# Reading the interface of a minibinder against a thioredoxin family protein

The target was a thioredoxin family protein from the TACK group of archaea, possibly a single domain of it.

Target sequence: MTAKKIIVVSASWEEASKYVKKAVSELAKEMGFEVEFKEEDYEFLDKYGVKNEYGGIDIPQVFIQDKEVIKYVMSRVPLNERGQPDIDAAKKILLEAMGEKS

The starting minibinder, 93 residues long: MTIEEIYEELKKKFPDALYREHKTESGTYTVVRVDIGDVALEGKRADYIVIQLPGIKGKEPVITAYPKSEGYPVATIFDPEKLLEEIRENINN

The predicted pose of the binder on its target:
């Protein structure tokens, strides 16, 4: 039983959110990870999120929570050679962040 | 231009423009999202823009342009008046 969970902060008006939610949802179902989805939670992003070089807080953002520690993992699902979202690549990033190397 | 002034100008052309305020410990974080349609901004094809004003004192609006499908930004725009001019010129042609 893992004590870690995946936190996704997303916005319905941001196109990237659907791909991140898909990757996280599929991986969590496959591995039995707990997931929390937050809609437009800029208070959370202000505390834990990364900011771009101009001070903007990007959305979506994905985090791993391990007890009291919350760590940023990624914002966007990587693109494949055709410029399309690569869900499997995102799952590999998330697995590594959860400590599930293989 | 303030983020409110930019929003009001964009809303004249795009009545579905979104304006959202979020309370944070750092202050109010303001977000504007506008679907502008396929437009060339700074030589890149964009479909929507997101304008953000951090709640931290002294910050100015940051304008980011995006293509339709992937959600990866294609441009950052620092001059809101130039943004509005480019939108007006591209829509008219």
């Amino acid at each position: 039983m893992t004590a870690k969970k995946i936190i996704v902060v997303s916005a319905s008006w941001e196109e990237a959110s659907k791909y991140v939610k898909k990757a996280v949802s599929e991986l969590a179902k496959e591995m039995g990870f707990e997931v929390e989805f937050k809609e437009e939670d800029y208070e959370f992003l202000d505390k834990y999120g990364v900011k771009n070089e101009y001070g903007g807080i990007d959305i979506p953002q994905v985090f791993i929570q391990d007890k009291e520690v919350i760590k940023y993992v990624m914002s966007r699902v990587p693109l494949n050679e055709r410029g399309q979202p690569d869900i499997d690549a995102a799952k590999k990033i998330l697995l590594e962040a959860m400590g599930e190397k293989s | 231009m303030t983020i409110e002034e930019i929003y009001e100008e964009l809303k004249k052309k795009f009545p579905d423009a979104l304006y959202r305020e979020h309370k944070t410990e750092s202050g109010t974080y303001t977000v504007v999202r506008v679907d502008i349609g396929d437009v060339a901004l700074e030589g890149k094809r964009a479909d929507y823009i997101v304008i953000q004003l951090p709640g931290i004192k002294g910050k100015e609006p940051v304008i980011t342009a995006y293509p339709k499908s992937e959600g990866y930004p294609v441009a950052t725009i620092f001059d809101p008046e130039k943004l509005l001019e480019e939108i007006r010129e591209n829509i008219n042609n």

Everything said here about structures and binding rests on computational prediction, not measurement.

The target's site combined aromatic residues (Trp13, Tyr42, Tyr54), acidic ones (Glu14, Glu15, Glu40, Asp46, Asp58) and a loop running from Arg76 to Gln84. The binder met it with strands and their connecting loops. Each design was built on, and compared with, the best so far, called the baseline.

## 1. Arg33Lys/Glu70Lys

Binder Arg33, on the second strand, lay against target Trp13 and hydrogen-bonded to its backbone. Glu70, in a binder loop, only grazed target Ala16, Tyr19, Leu79 and Gly83.

With both mutations, predicted association was favored over the starting design, and this became the baseline. Lys33 kept the Trp13 packing without the hydrogen bond, while Lys70 bonded to the backbone of target Gly83. Lysine can donate to a backbone carbonyl, as glutamate cannot, which may explain the gain.

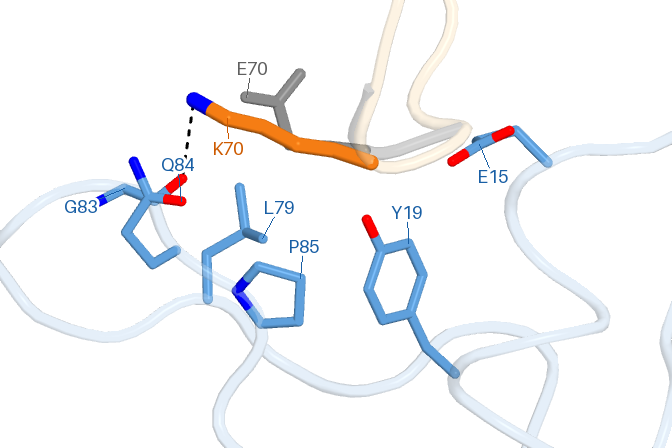
Glu70Lys near target Tyr19, Leu79 and Gly83, with the old side chain gray, the new one orange and target residues blue. Here and below, any dashes link polar atoms that lie close in one sampled model; the text follows the consensus of the predictions, so the two can differ.

## 2. Lys70Gly/Phe78Asp

Binder Lys70 bonded to target Gly83, and the binder's loop residue Phe78 packed against target Tyr54.

Swapping in this pair left a weaker predicted binder. Gly70 made a backbone hydrogen bond to target Arg76 instead, and Asp78 found no lasting partner. Losing either the lysine's reach or the aromatic packing could have been responsible.

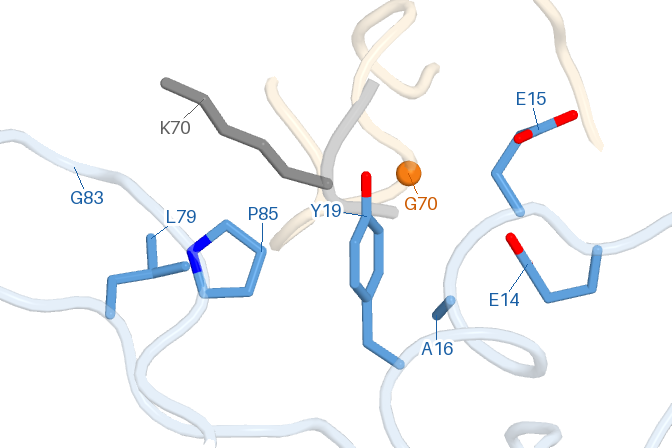
Lys70Gly beside target Ala16, Tyr19, Leu79 and Gly83.

## 3. Lys33Arg/Lys70Asn

Binder Lys33 rested on target Trp13, while Lys70 reached the target's Gly83 backbone.

In silico, these mutations left affinity about unchanged, and the baseline stayed. Arg33 regained its Trp13 backbone bond and formed a salt bridge with target Glu15. Asn70 kept the Gly83 bond and packed against target Leu79 and Pro85. This design differed from the start only at position 70, suggesting that a hydrogen-bond donor helped there and needed no positive charge.

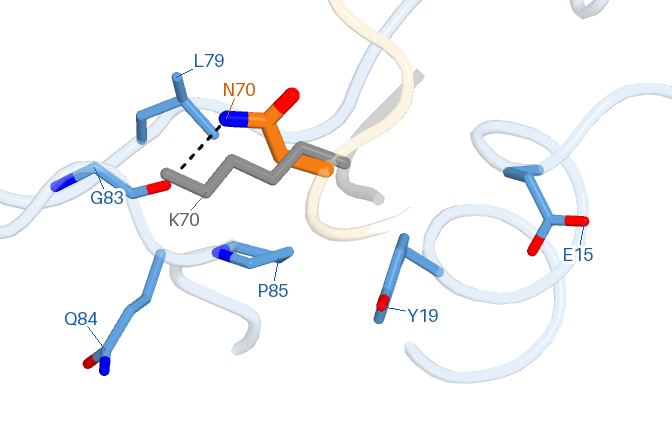
Lys70Asn beside target Leu79, Gly83 and Pro85.

## 4. Lys33Glu/Tyr48Arg

Binder Lys33 packed on target Trp13. Tyr48, on the binder's fourth strand, lay against target Glu14 and Glu15 and hydrogen-bonded to both.

Predicted association was strongly disfavored relative to the baseline. No reliable binding arrangement emerged, so new contacts could not be read. Plausibly, Glu33 was repelled by the acidic patch, or arginine could not replace the tyrosine's ring.

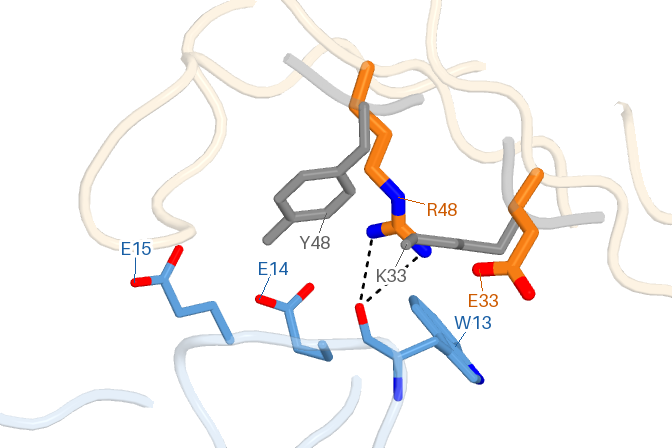
Tyr48Arg and Lys33Glu beside target Trp13, Glu14 and Glu15.

## 5. Lys59Leu/Thr64Ile

Binder Lys59, in a loop, packed against target Tyr54. Thr64, on the fifth strand, had no persistent contact.

The swaps gave a stronger predicted binder, which became the baseline. Leu59 only brushed Tyr54, and Ile64 lightly touched target Asn52 and Asp58. Binder Gln52, however, gained hydrogen bonds to those last two residues. Isoleucine suits strands and may have helped position the glutamine, though neither mutation was tested alone.

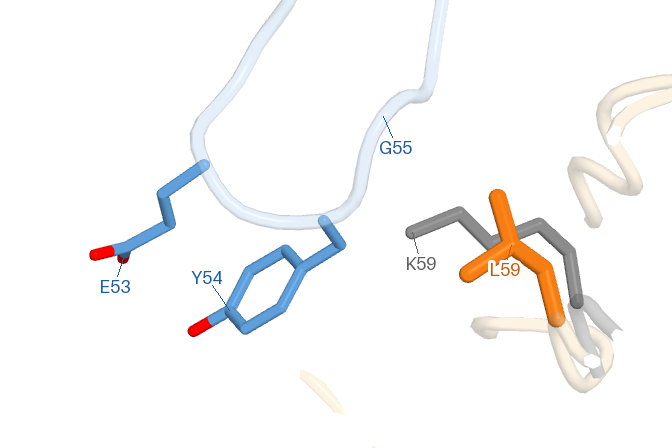
Lys59Leu beside target Glu53, Tyr54 and Gly55.

## 6. Lys13Arg/Val39Ala

Neither binder Lys13, in the first helix, nor Val39, on the third strand, engaged the target.

In silico, the pair did not appreciably alter affinity, and it was not kept. Both replacements also stayed clear of the target, consistent with modest changes outside the interface being tolerated.

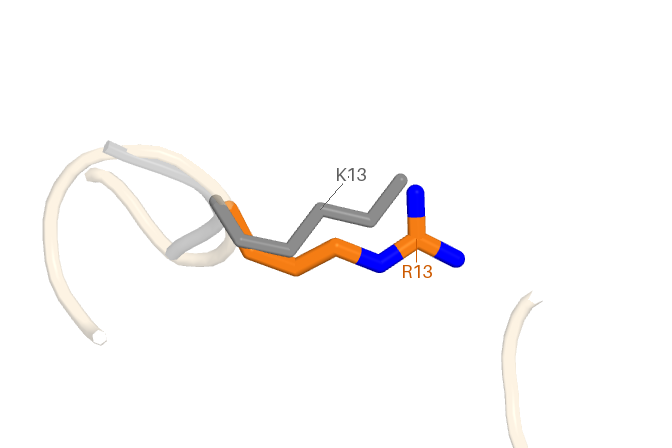
Lys13Arg, with no target residue close enough to draw.

## 7. Lys23Tyr/Pro54Thr

Binder Lys23, on the first strand, grazed target Glu43, and the binder's loop residue Pro54 packed against target Gly55.

For this design, predicted association was disfavored relative to the baseline. The new residues made much the same contacts, while binder Tyr29 shifted from target Gly56 and Ile57 toward Asp46. The contacts gave no clear explanation, though losing proline's rigidity or a positive charge near Glu43 might have mattered.

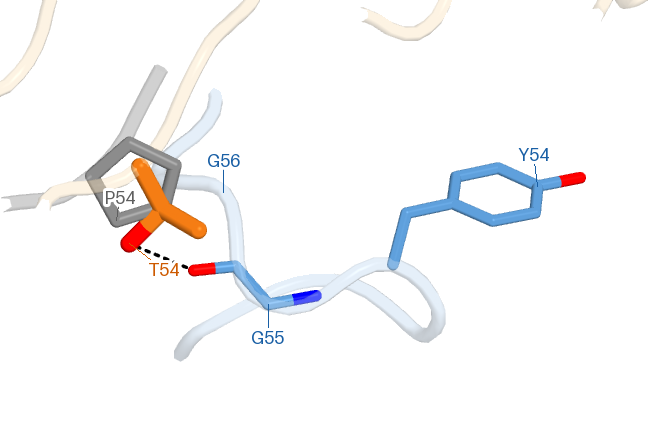
Pro54Thr beside target Tyr54, Gly55 and Gly56.

## 8. Tyr66Arg/Thr76Ser

Binder Tyr66, on the fifth strand, lightly touched target Glu14 and Arg76. Binder Thr76, on the sixth, packed against target Tyr54.

These swaps produced a much weaker predicted binder. Arg66 formed salt bridges with target Glu14 and Asp58 but sat close to the like charge of target Arg76. Ser76, lacking threonine's methyl group, lost Tyr54. Binder Gln52 also released target Asp58, and binder Lys70 lost its bond to target Gly83. The new salt bridges apparently could not offset these costs.

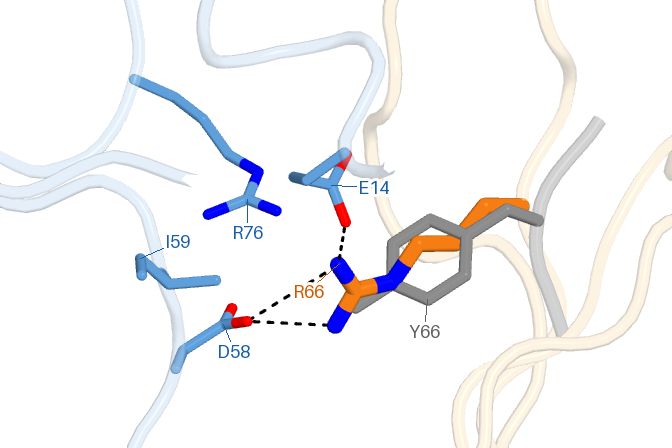
Tyr66Arg among target Glu14, Asp58 and Arg76.

## 9. Gln52Phe/Tyr72Phe

Binder Gln52, on the fourth strand, bonded to target Asn52 and Asp58 and packed on Gly56. The binder's loop residue Tyr72 lay against target Arg76 and Leu79 and bonded to the Val77 backbone.

In silico, the mutations lowered affinity. Phe52 packed on target Tyr54 and Gly56, and Phe72 retained the tyrosine's packing, but the hydrogen bonds at both positions vanished. Nonpolar contact seemed a poor substitute for them.

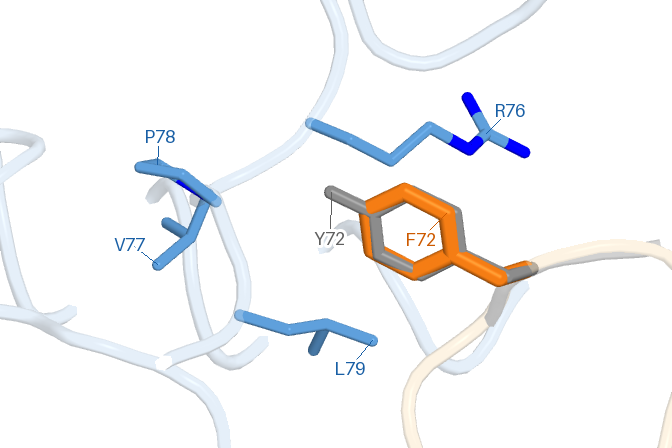
Tyr72Phe beside target Arg76, Val77, Pro78 and Leu79.

## 10. Ile56Leu/Glu86Leu

Binder Ile56, in a loop, and Glu86, in the second helix, had no lasting contact with the target.

Predicted association was less favorable than for the baseline. Neither leucine engaged the target, so the contacts did not explain the result.

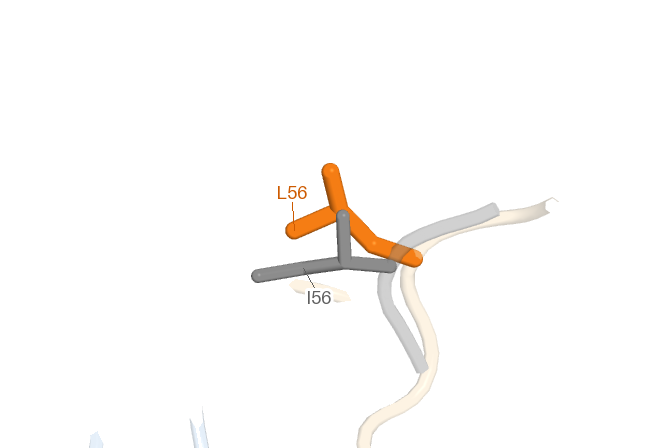
Ile56Leu, with no target residue within drawing range.

## 11. Val39Ala/Glu86Leu

Binder Val39, on the third strand, and the helical Glu86 both lay outside the interface.

Swapping them left a weaker predicted binder, again without new contacts. Val39Ala had been tolerated in design 6, whereas both designs carrying Glu86Leu declined. Suspicion therefore fell on Glu86Leu, perhaps acting through the binder's own fold.

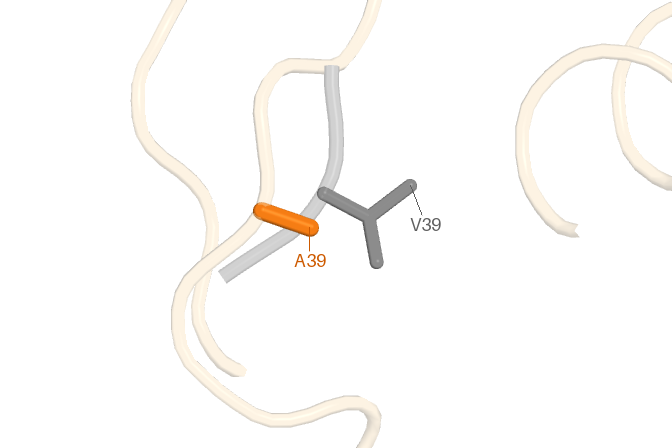
Val39Ala, with no target residue near enough to show.

## 12. Leu18Ser/Gln52Arg

Binder Leu18, on the first strand, packed against target Trp13, and Gln52 bridged target Asn52 and Asp58.

In silico, affinity fell sharply. Ser18 lost Trp13, although binder Arg20 now leaned on that ring. Arg52 formed a salt bridge with target Asp58 but gave up Asn52 and Gly56. An ion pair apparently could not replace the leucine's hydrophobic cover and the glutamine's fit together.

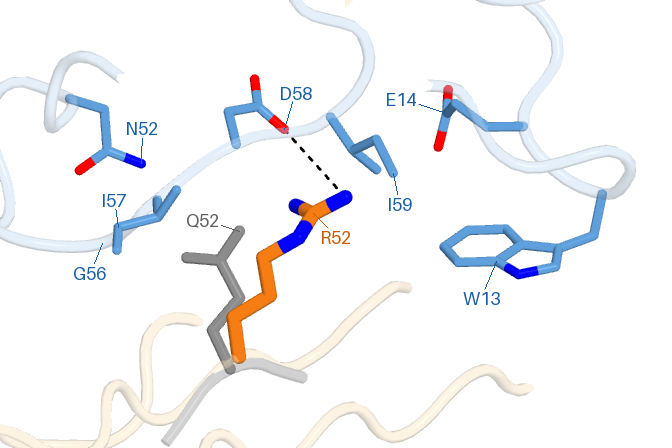
Gln52Arg near target Asn52, Gly56 and Asp58.

## 13. Gln52Thr/Gly71Asn

Binder Gln52 bonded to target Asn52 and Asp58, while the backbone of Gly71, in a binder loop, bonded to target Arg76.

Predicted association was far less favorable than for the baseline. Thr52, probably too short, made no steady contact. Asn71 kept the Arg76 bond and packed on target Ala16 and Tyr19, but neighboring binder Lys70 lost its bond to target Gly83. A side chain in place of glycine may have strained the loop.

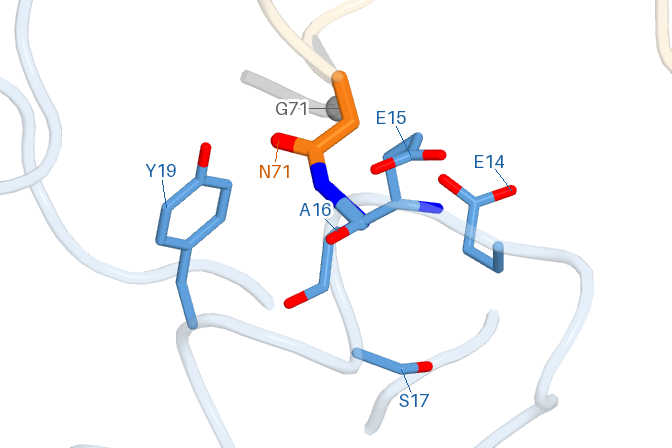
Gly71Asn beside target Glu15, Ala16 and Tyr19.

## 14. Arg20Glu/Glu25Val

Binder Arg20, on the first strand, formed a salt bridge with target Glu40. The binder's loop residue Glu25 skimmed target Asp46 and Lys47.

The swaps left a far weaker predicted binder, with no dependable docked structure. Turning a salt bridge into two facing acids was the likelier cause, although Glu25Val could not be excluded.

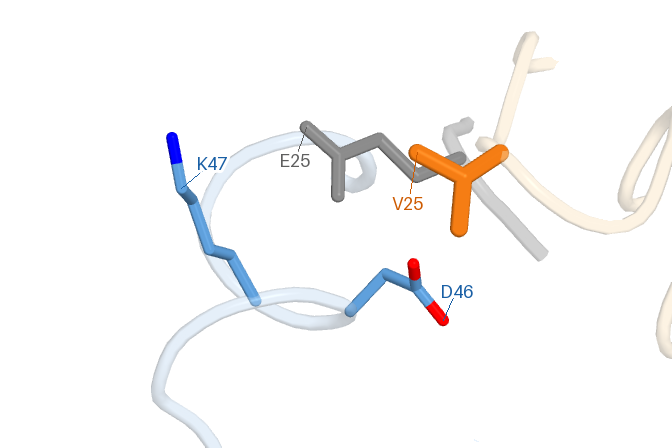
Glu25Val, overlaid on the baseline's pose, beside target Asp46 and Lys47.

## 15. Ile6Leu/Ala75Leu

Binder Ile6, in the first helix, and Ala75, on the sixth strand, made no steady target contact.

In silico, affinity stayed about the same, and the baseline was retained. Neither leucine engaged the target, so the added bulk at position 75 apparently contributed nothing to the interface.

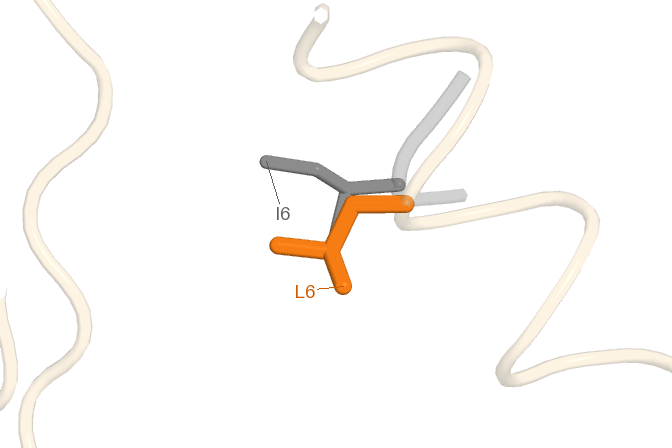
Ile6Leu, with no target residue close enough to appear.

## 16. Tyr29Lys/Lys33Ser

On the binder's second strand, Tyr29 packed against target Tyr42, Gly56 and Ile57 and bonded to the Ile57 backbone. Binder Lys33 lay on target Trp13.

Predicted association was heavily disfavored, and no trustworthy complex was obtained. Lysine probably could not fill the ring's place, and serine was likely too short to cover Trp13. Their separate effects remained unknown.

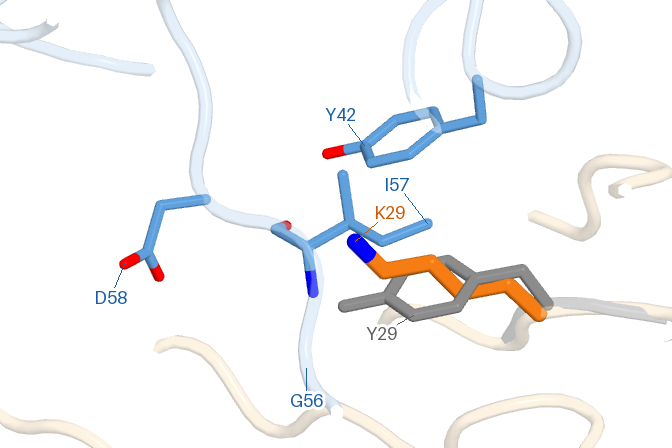
Tyr29Lys, overlaid on the baseline's pose, near target Tyr42, Gly56, Ile57 and Asp58.

## What the predictions favored

The best overall was design 5, carrying Arg33Lys/Lys59Leu/Thr64Ile/Glu70Lys. It was predicted to bind far better than the start, through a confidently modelled interface.

Final sequence: MTIEEIYEELKKKFPDALYREHKTESGTYTVVKVDIGDVALEGKRADYIVIQLPGIKGLEPVIIAYPKSKGYPVATIFDPEKLLEEIRENINN

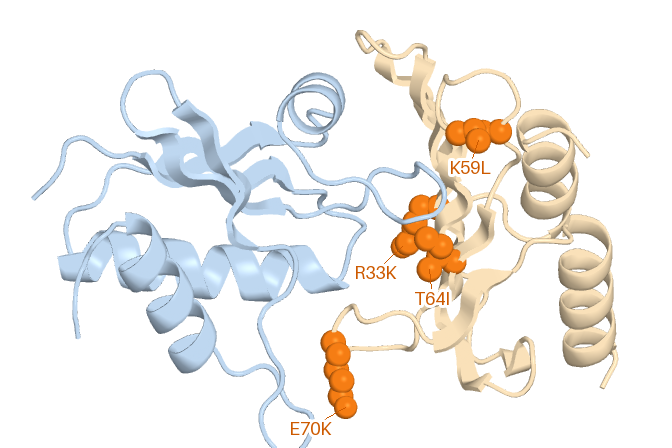
The final complex, with the target pale blue, the binder pale orange and side chains that differ from the start as orange spheres.

The predictions favored keeping the target's aromatic residues covered. Binder Leu18, Val31, Val50 and a long basic side chain at 33 lay over target Trp13. Binder Tyr29 and His22 met target Tyr42, and binder Val62, Thr76 and Phe78 met target Tyr54.

Around this packing, they favored precisely placed polar groups: binder Arg20 opposite target Glu40, binder Tyr48 against target Glu14, and binder Gln52 between target Asn52 and Asp58, with Leu59 and Ile64 retained. The target's Arg76 to Gly83 stretch was best served by a donor such as lysine or asparagine at binder position 70, followed by glycine and tyrosine.

Because mutations came in pairs, individual blame remained tentative. Still, the predictions argued against placing acids opposite the target's acids, trimming side chains that covered its rings, replacing binder Gln52, putting arginine beside target Arg76, and introducing leucine at binder position 86. Extra salt bridges were no guarantee of better predicted binding.